# A nanobody on the arginine strand of a DUF4314 domain

An arginine sits on a β-strand at the heart of this site, long, positively charged and exposed to whatever lands on it. The target is a DUF4314 domain-containing protein from Bacillales, and the binder is a nanobody, a single antibody domain that reaches out with three loops, CDR1 to CDR3. Here are the two chains, numbered straight along each sequence.

Target: MRVAKRISDEFKRKIEERKETFKSGARIVVVETIDDPTPLPKGLEGTVRFVDDIGSIHPIWDNGSTLAALLEDKIKLI

Starting nanobody: QVQLQESGGGLVQAGSSLRLACAATGSIFDLDFMGWYRQAPGKQRGMVAIILSDGITSYADSVKGRFTISRDNAKNTVYLQMNSLKPEDTATYYCHAAKVGSSSLRSSNRAYWGQGTQVTVSS

Structure prediction before any mutation:
């Protein structure tokens, strides 16, 4: 119970940090290829639309994709 | 369902201007983004200019200062004003739009494309 609460608080903190970092209109880049049936390659740039309540970044990628970047995906600001 | 209809493409000489328009119809009031992408033969489709629902814009480096995206909310239409056209701008130009996606999904099932309009810039 206390371990599960600490893990949940840690995820909430990571989500809040992501929301503060990745504002609407921010330019971002994929740091490591996101392994998906339609992959997002390293170096792909995009524009942030929003970050949701579970920490996924919802961008519009420069190749036209709207695939979300999950909390574990490696994304950085440009 | 959203339909996107492009217009304004054509054949022009280098240095000329063109204005593309993209009208959105259907279930459109929750569109979060509209924009222009282009694809030349043998190349990947790439972002040219986008406008978010809050009015924030972004441009490809190759078109900054020459192209301007704008929106007419009354007509649900976005425009691409293309000045100082170069042969390198020759491509099929596609209108693209997206709705706010569900959280946690990677799916792009709420993204829409127009059929494209050809822009050819001769030297």
């Amino acid at each position: 119970m206390r371990v599960a609460k600490r893990i949940s608080d840690e995820f909430k903190r990571k989500i809040e940090e992501r929301k503060e970092t990745f504002k609407s209109g921010a330019r971002i880049v994929v740091v490591e290829t996101i392994d998906d049936p339609t992959p997002l390659p390293k170096g792909l740039e995009g524009t942030v639309r929003f970050v949701d309540d579970i920490g996924s970044i919802h961008p519009i990628w420069d190749n036209g994709s709207t695939l979300a970047a999950l909390l574990e995906d490696k994304i950085k600001l440009i | 369902q959203v339909q996107l209809q492009e217009s304004g493409g054509g054949l022009v000489q280098a240095g000329s201007s063109l204005r593309l328009a993209c009208a959105a119809t259907g279930s459109i009031f929750d569109l979060d983004f509209m924009g222009w992408y282009r694809q030349a033969p043998g190349k990947q489709r790439g972002m040219v200019a986008i406008i978010l629902s809050d009015g924030i814009t972004s441009y490809a480096d190759s078109v900054k200062g020459r192209f301007t995206i704008s929106r007419d909310n009354a007509k649900n239409t976005v425009y691409l004003q293309m000045n100082s056209l170069k042969p390198e701008d020759t491509a099929t130009y596609y209108c693209h739009a997206a709705k706010v996606g569900s959280s946690s999904l990677r799916s792009s099932n709420r993204a829409y494309w127009g059929q494209g309009t050809q822009v050819t810039v001769s030297s």

The arginine is the target's R49. In the starting model, the binder's D32 pairs with it through a salt bridge, L52 lies against it, and the backbone of K99 hydrogen-bonds to it. Nearby, the target offers greasy I60 and F50, and acidic D36 and D73. All structures and outcomes here come from computation, not from experiment, and whether any of these designs truly binds is unknown. Each step tries its swaps on the best design so far, which we call the reference.

## Facing the arginine: CDR1 and its neighbors

Our opening step makes three swaps together: D to A at position 32 in CDR1, I to R at 56 in CDR2, and K to S at 99 in CDR3. The set is predicted to be harmful, so the reference stays. D32 had its salt bridge to the target's R49, I56 lay against S24 and G25, and K99 gave R49 a backbone hydrogen bond. The new model is too uncertain to show what replaces them. Losing the negative charge opposite R49 may contribute, but three swaps at once can't be separated.

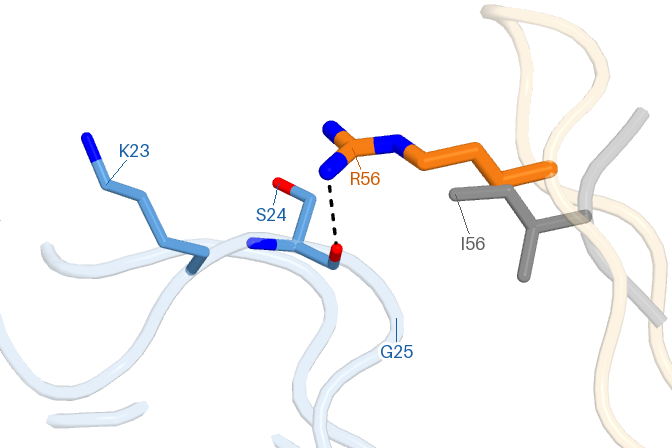
Close-up of I to R at position 56, with the old side chain in gray, the new one in orange, and the target's K23, S24 and G25 in blue. These views use one predicted model apiece and draw its polar contacts as dashes; a bond that most other predictions lack is treated as absent in the text.

Next, D to E at position 32, alone. This is computed to be unfavorable, and the reference is unchanged. Glutamate keeps the negative charge that aspartate offers R49, but is longer, and the model no longer places it reliably. Charge alone is apparently not enough; the extra length may fit poorly.

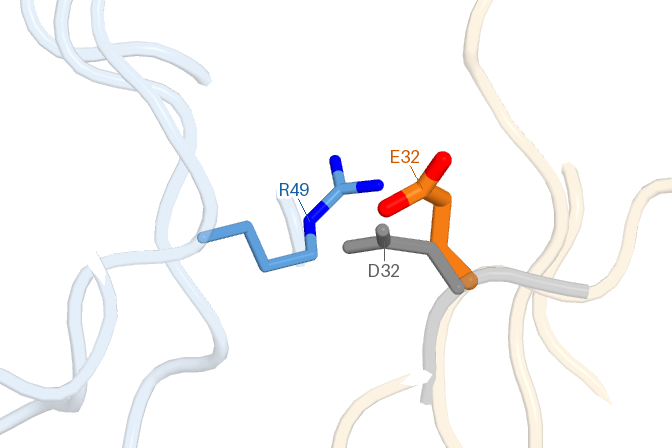
Close-up of D to E at position 32, near the target's R49.

Now to CDR3, with A to S at position 98. The swap is predicted to be harmful, and we keep the reference. A98 only grazes the target's R49 and T66, and the serine's placement can't be trusted. Serine is just slightly larger and more polar, so the contacts don't really explain the result.

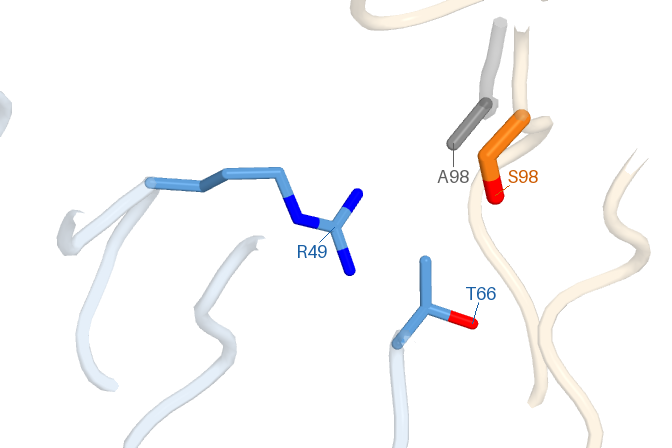
Close-up of A to S at position 98, near the target's R49 and T66.

Back in CDR1, the step is D to F at position 32. Computed to be unfavorable, it leaves the reference as it was. The aspartate's salt bridge with R49 is given up for a neutral aromatic ring, and no dependable new contact appears. The likely cost is the lost charge pairing.

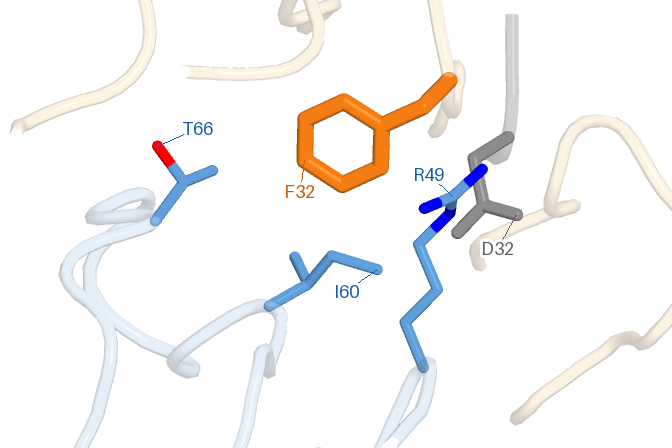
Close-up of D to F at position 32, with the target's R49, I60 and T66.

The same position then takes D to H. Again the swap is predicted to be harmful, and the reference holds. Histidine is polar, but usually neutral or positive, so it can't replace aspartate's negative charge beside R49. The model gives no reliable position for it.

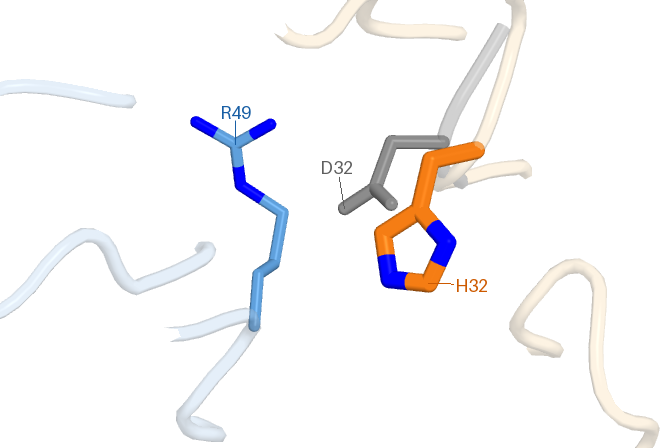
Close-up of D to H at position 32, laid onto the earlier design's pose, near the target's R49.

## Across CDR2 and the loop tips

In CDR2, the step is L to E at position 52. It is computed to be unfavorable, so nothing is carried forward. L52 rests against R49, and one might expect a glutamate to pair with that arginine, yet the model shows no trustworthy arrangement. A greasy side chain may suit this spot better than a charged one.

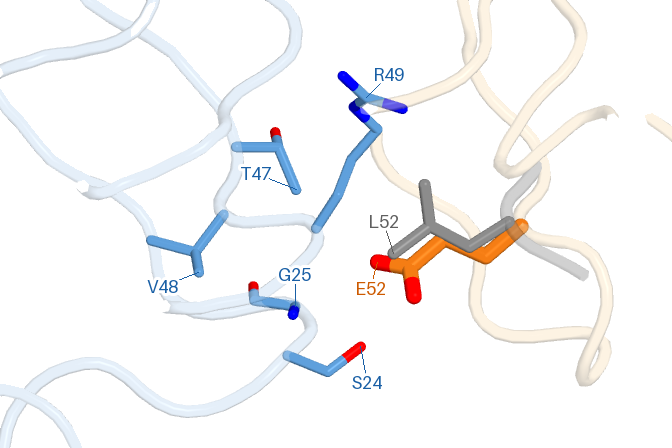
Close-up of L to E at position 52, laid onto the earlier design's pose, with the target's S24, G25, T47, V48 and R49.

We return to CDR1 for F to I at position 33. This swap is predicted to be harmful, and the reference remains. F33 lies against the target's I60. Isoleucine is also greasy but lacks the flat aromatic ring, and its contacts can't be read with confidence. The ring's shape and reach may be what is missed.

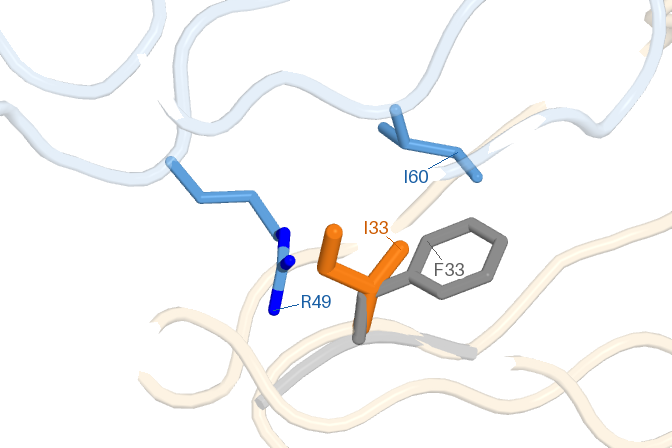
Close-up of F to I at position 33, laid onto the earlier design's pose, near the target's R49 and I60.

The next step combines I to G at position 56 in CDR2 with S to T at 104 and L to R at 105 in CDR3. Together they are computed to be unfavorable; the reference stands. I56 had covered S24 and G25, S104 made only glancing contacts, and L105 had no lasting one. Glycine removes the greasy side chain at 56, a possible cost, but the trio doesn't tell us which swap matters.

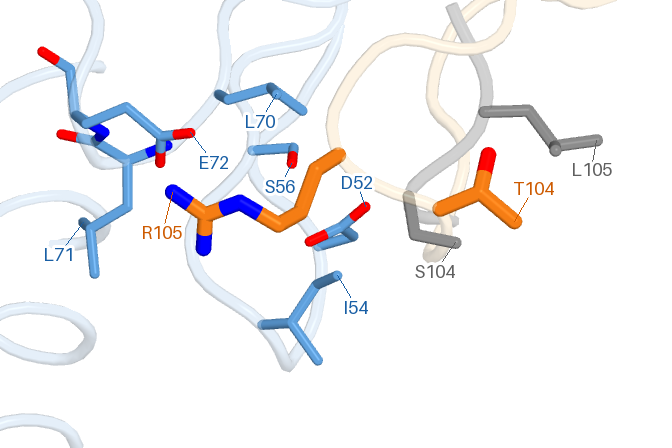
Close-up of S to T at position 104 and L to R at position 105, laid onto the earlier design's pose, with the target's D52, I54, S56, L70, L71 and E72.

## Along CDR3

Here the swap is V to P at position 100. It is predicted to be helpful, and the proline design becomes the reference. V100 sits against the target's F50, and so does P100. Meanwhile, D32 loses its packing on R49, so the contact list doesn't account for the gain. Proline's stiffer backbone may help hold the loop in place.

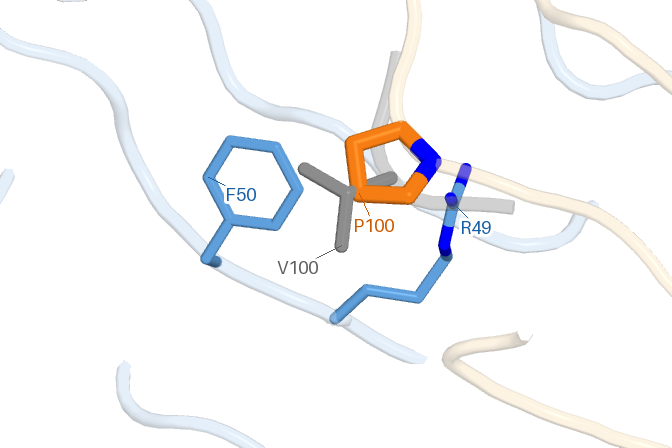
Close-up of V to P at position 100, near the target's R49 and F50.

Further along the loop comes N to L at position 109. The swap is predicted to be harmless, with no real change, and it isn't carried forward. The asparagine side chain hydrogen-bonds to the backbone of T66; the leucine gives that up and lies against R49 and T66. F33 and S58 gain contacts, while K99 loses its backbone bond to R49 and P100 leaves F50. Gains and losses seem to cancel.

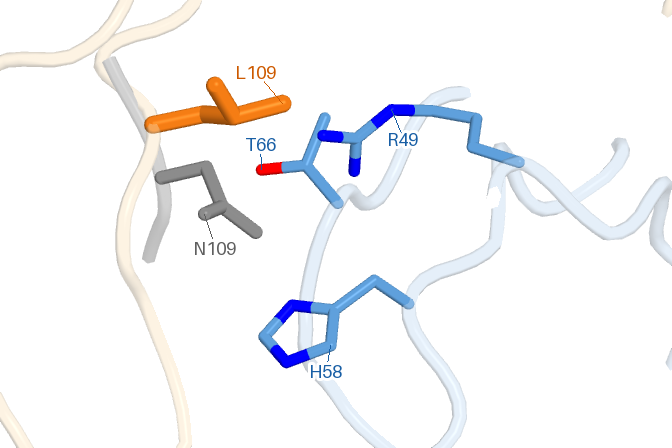
Close-up of N to L at position 109, with the target's R49, H58 and T66.

At the same position, we try N to E. This too is predicted to be harmless, and the reference is kept. The hydrogen bond to T66 goes, and the glutamate finds no lasting partner. With leucine and glutamate both tolerated, that bond probably adds little to the predicted binding.

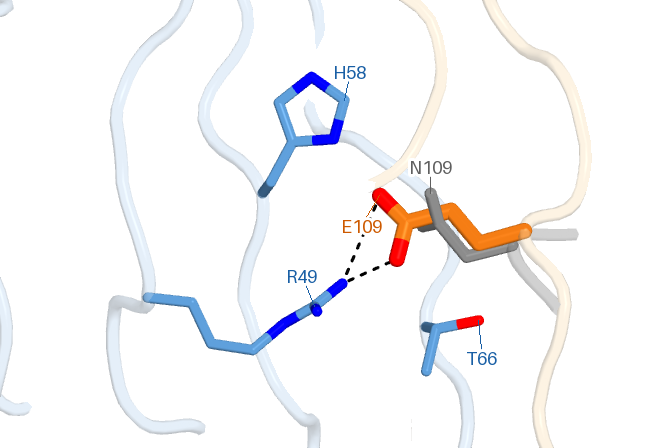
Close-up of N to E at position 109, with the target's R49, H58 and T66.

Then L to G at position 105. The swap is computed to be favorable, and the glycine design is the new reference. L105 merely brushes A68, and G105 merely brushes I54 and L70. Elsewhere, F33 now also lies against R49. The leucine was doing little, so shedding its greasy bulk may be a relief, though the contacts don't prove it.

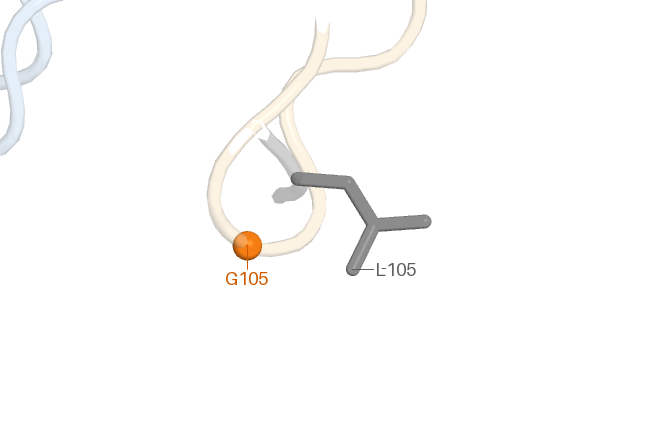
Close-up of L to G at position 105, where no target residue is close enough to be drawn.

## Between the loops

At position 33 in CDR1, the swap is F to W. It is predicted to be very harmful, and the reference is untouched. F33 covers R49 and I60, while the tryptophan has no dependable placement. It is aromatic too, but larger, so the space here may simply be too tight.

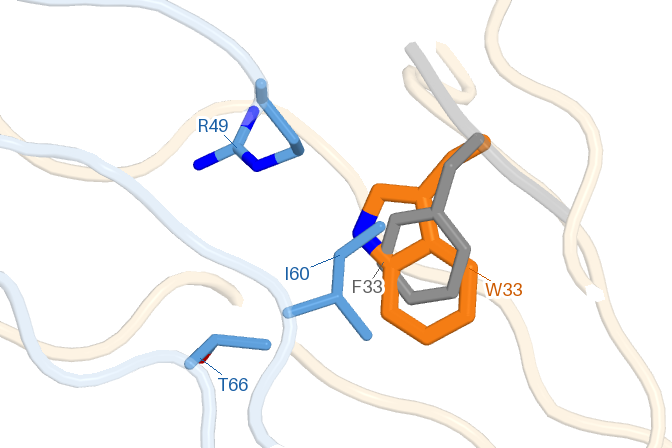
Close-up of F to W at position 33, with the target's R49, I60 and T66.

In CDR3, we take K to Y at position 99. It is computed to be unfavorable, and the reference stays put. The backbone hydrogen bond to R49 survives, as a backbone bond can, and D32 even gains packing on R49. These contacts don't explain the loss.

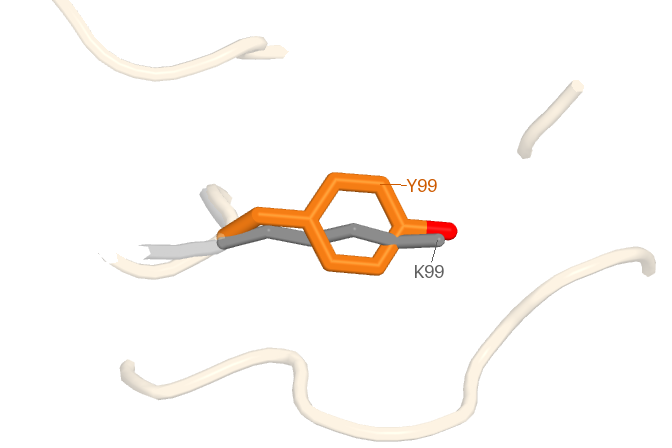
Close-up of K to Y at position 99, where no target residue is close enough to be drawn.

The next step brings three swaps: D to S at position 54 and S to T at 58, both in CDR2, and S to R at 103 in CDR3. As a set they are computed to be favorable, and all three enter the reference. D54 gives up a hydrogen bond to S24, and S54 has no lasting contact. T58 settles against R27, where S58 only grazed R27 and T47. Position 103 has no steady contact before or after. Threonine's extra methyl group may help, but the credit can't be assigned.

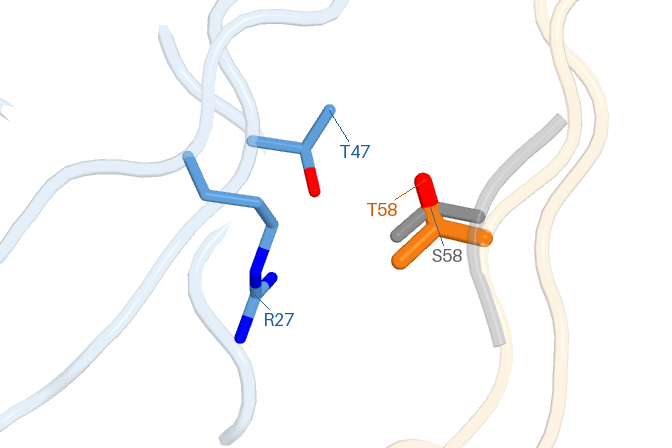
Close-up of S to T at position 58, with the target's R27 and T47.

Another trio follows: T to S at position 58, P to V at 100, and G to Y at 105. Together they are predicted to be very harmful, and none is kept. S58 only grazes R27 and T47, V100 loses F50, and Y105 finds no lasting contact. F33 also leaves R49, Y37 leaves I60, and R106 leaves D36. The bulky tyrosine may disturb the loop, but the swaps can't be told apart.

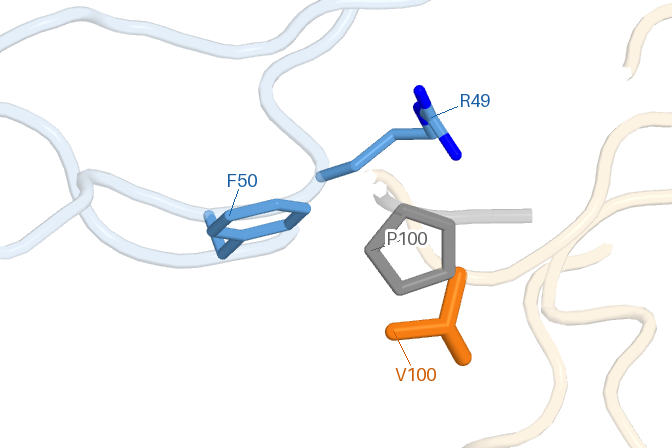
Close-up of P to V at position 100, near the target's R49 and F50.

Now K to Y at position 99 is tried on the current reference. The swap is computed to be unfavorable, and the reference is unchanged. The backbone bond to R49 persists once more, while R106 loses a backbone bond with A68. That loss did not appear when tyrosine was tried here before, so the cause stays open.

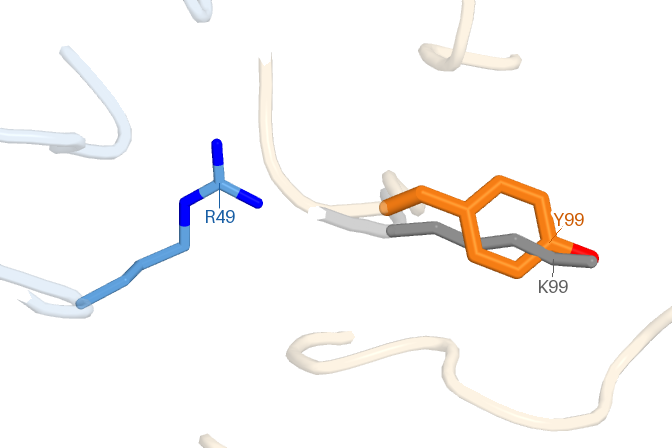
Close-up of K to Y at position 99, near the target's R49.

The best design overall is therefore the one carrying P100, G105, S54, T58 and R103, and it is predicted to be far better than the start.

Final nanobody: QVQLQESGGGLVQAGSSLRLACAATGSIFDLDFMGWYRQAPGKQRGMVAIILSSGITTYADSVKGRFTISRDNAKNTVYLQMNSLKPEDTATYYCHAAKPGSRSGRSSNRAYWGQGTQVTVSS

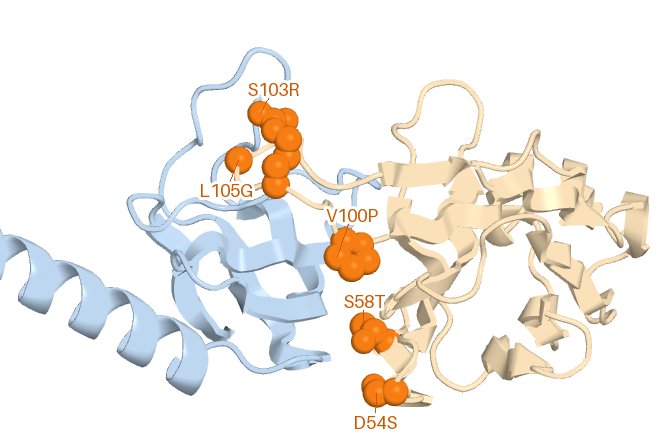
The whole final complex, with the target in pale blue, the binder in pale orange, and the side chains that differ from the start as orange spheres.

## What this target wants from a binder

The predictions favor a short, negative side chain facing the target's R49. Aspartate at binder position 32 does this, and glutamate, phenylalanine and histidine are each predicted to be worse. Beside it, position 33 favors phenylalanine, an aromatic ring of middling size against R49 and I60; isoleucine and tryptophan both do worse. Position 52 favors greasy leucine over glutamate, even next to an arginine.

In CDR3, the predictions favor alanine at 98, lysine over tyrosine at 99, proline at 100 against F50, and a small glycine at 105. Position 109 looks tolerant. Threonine at 58, near R27, and isoleucine at 56, near G25, look reasonable, but they were changed only alongside other swaps, so that advice is tentative.

Other modelled contacts were never tested by a swap: R106 forms a salt bridge with D73, Y37 and H96 hydrogen-bond to the backbone of W61 and G64, and M47 pairs with D62 through the backbone. Keeping them is the cautious choice. What the predictions advise against is losing or lengthening the acid at 32, resizing the ring at 33, and putting a charge at 52.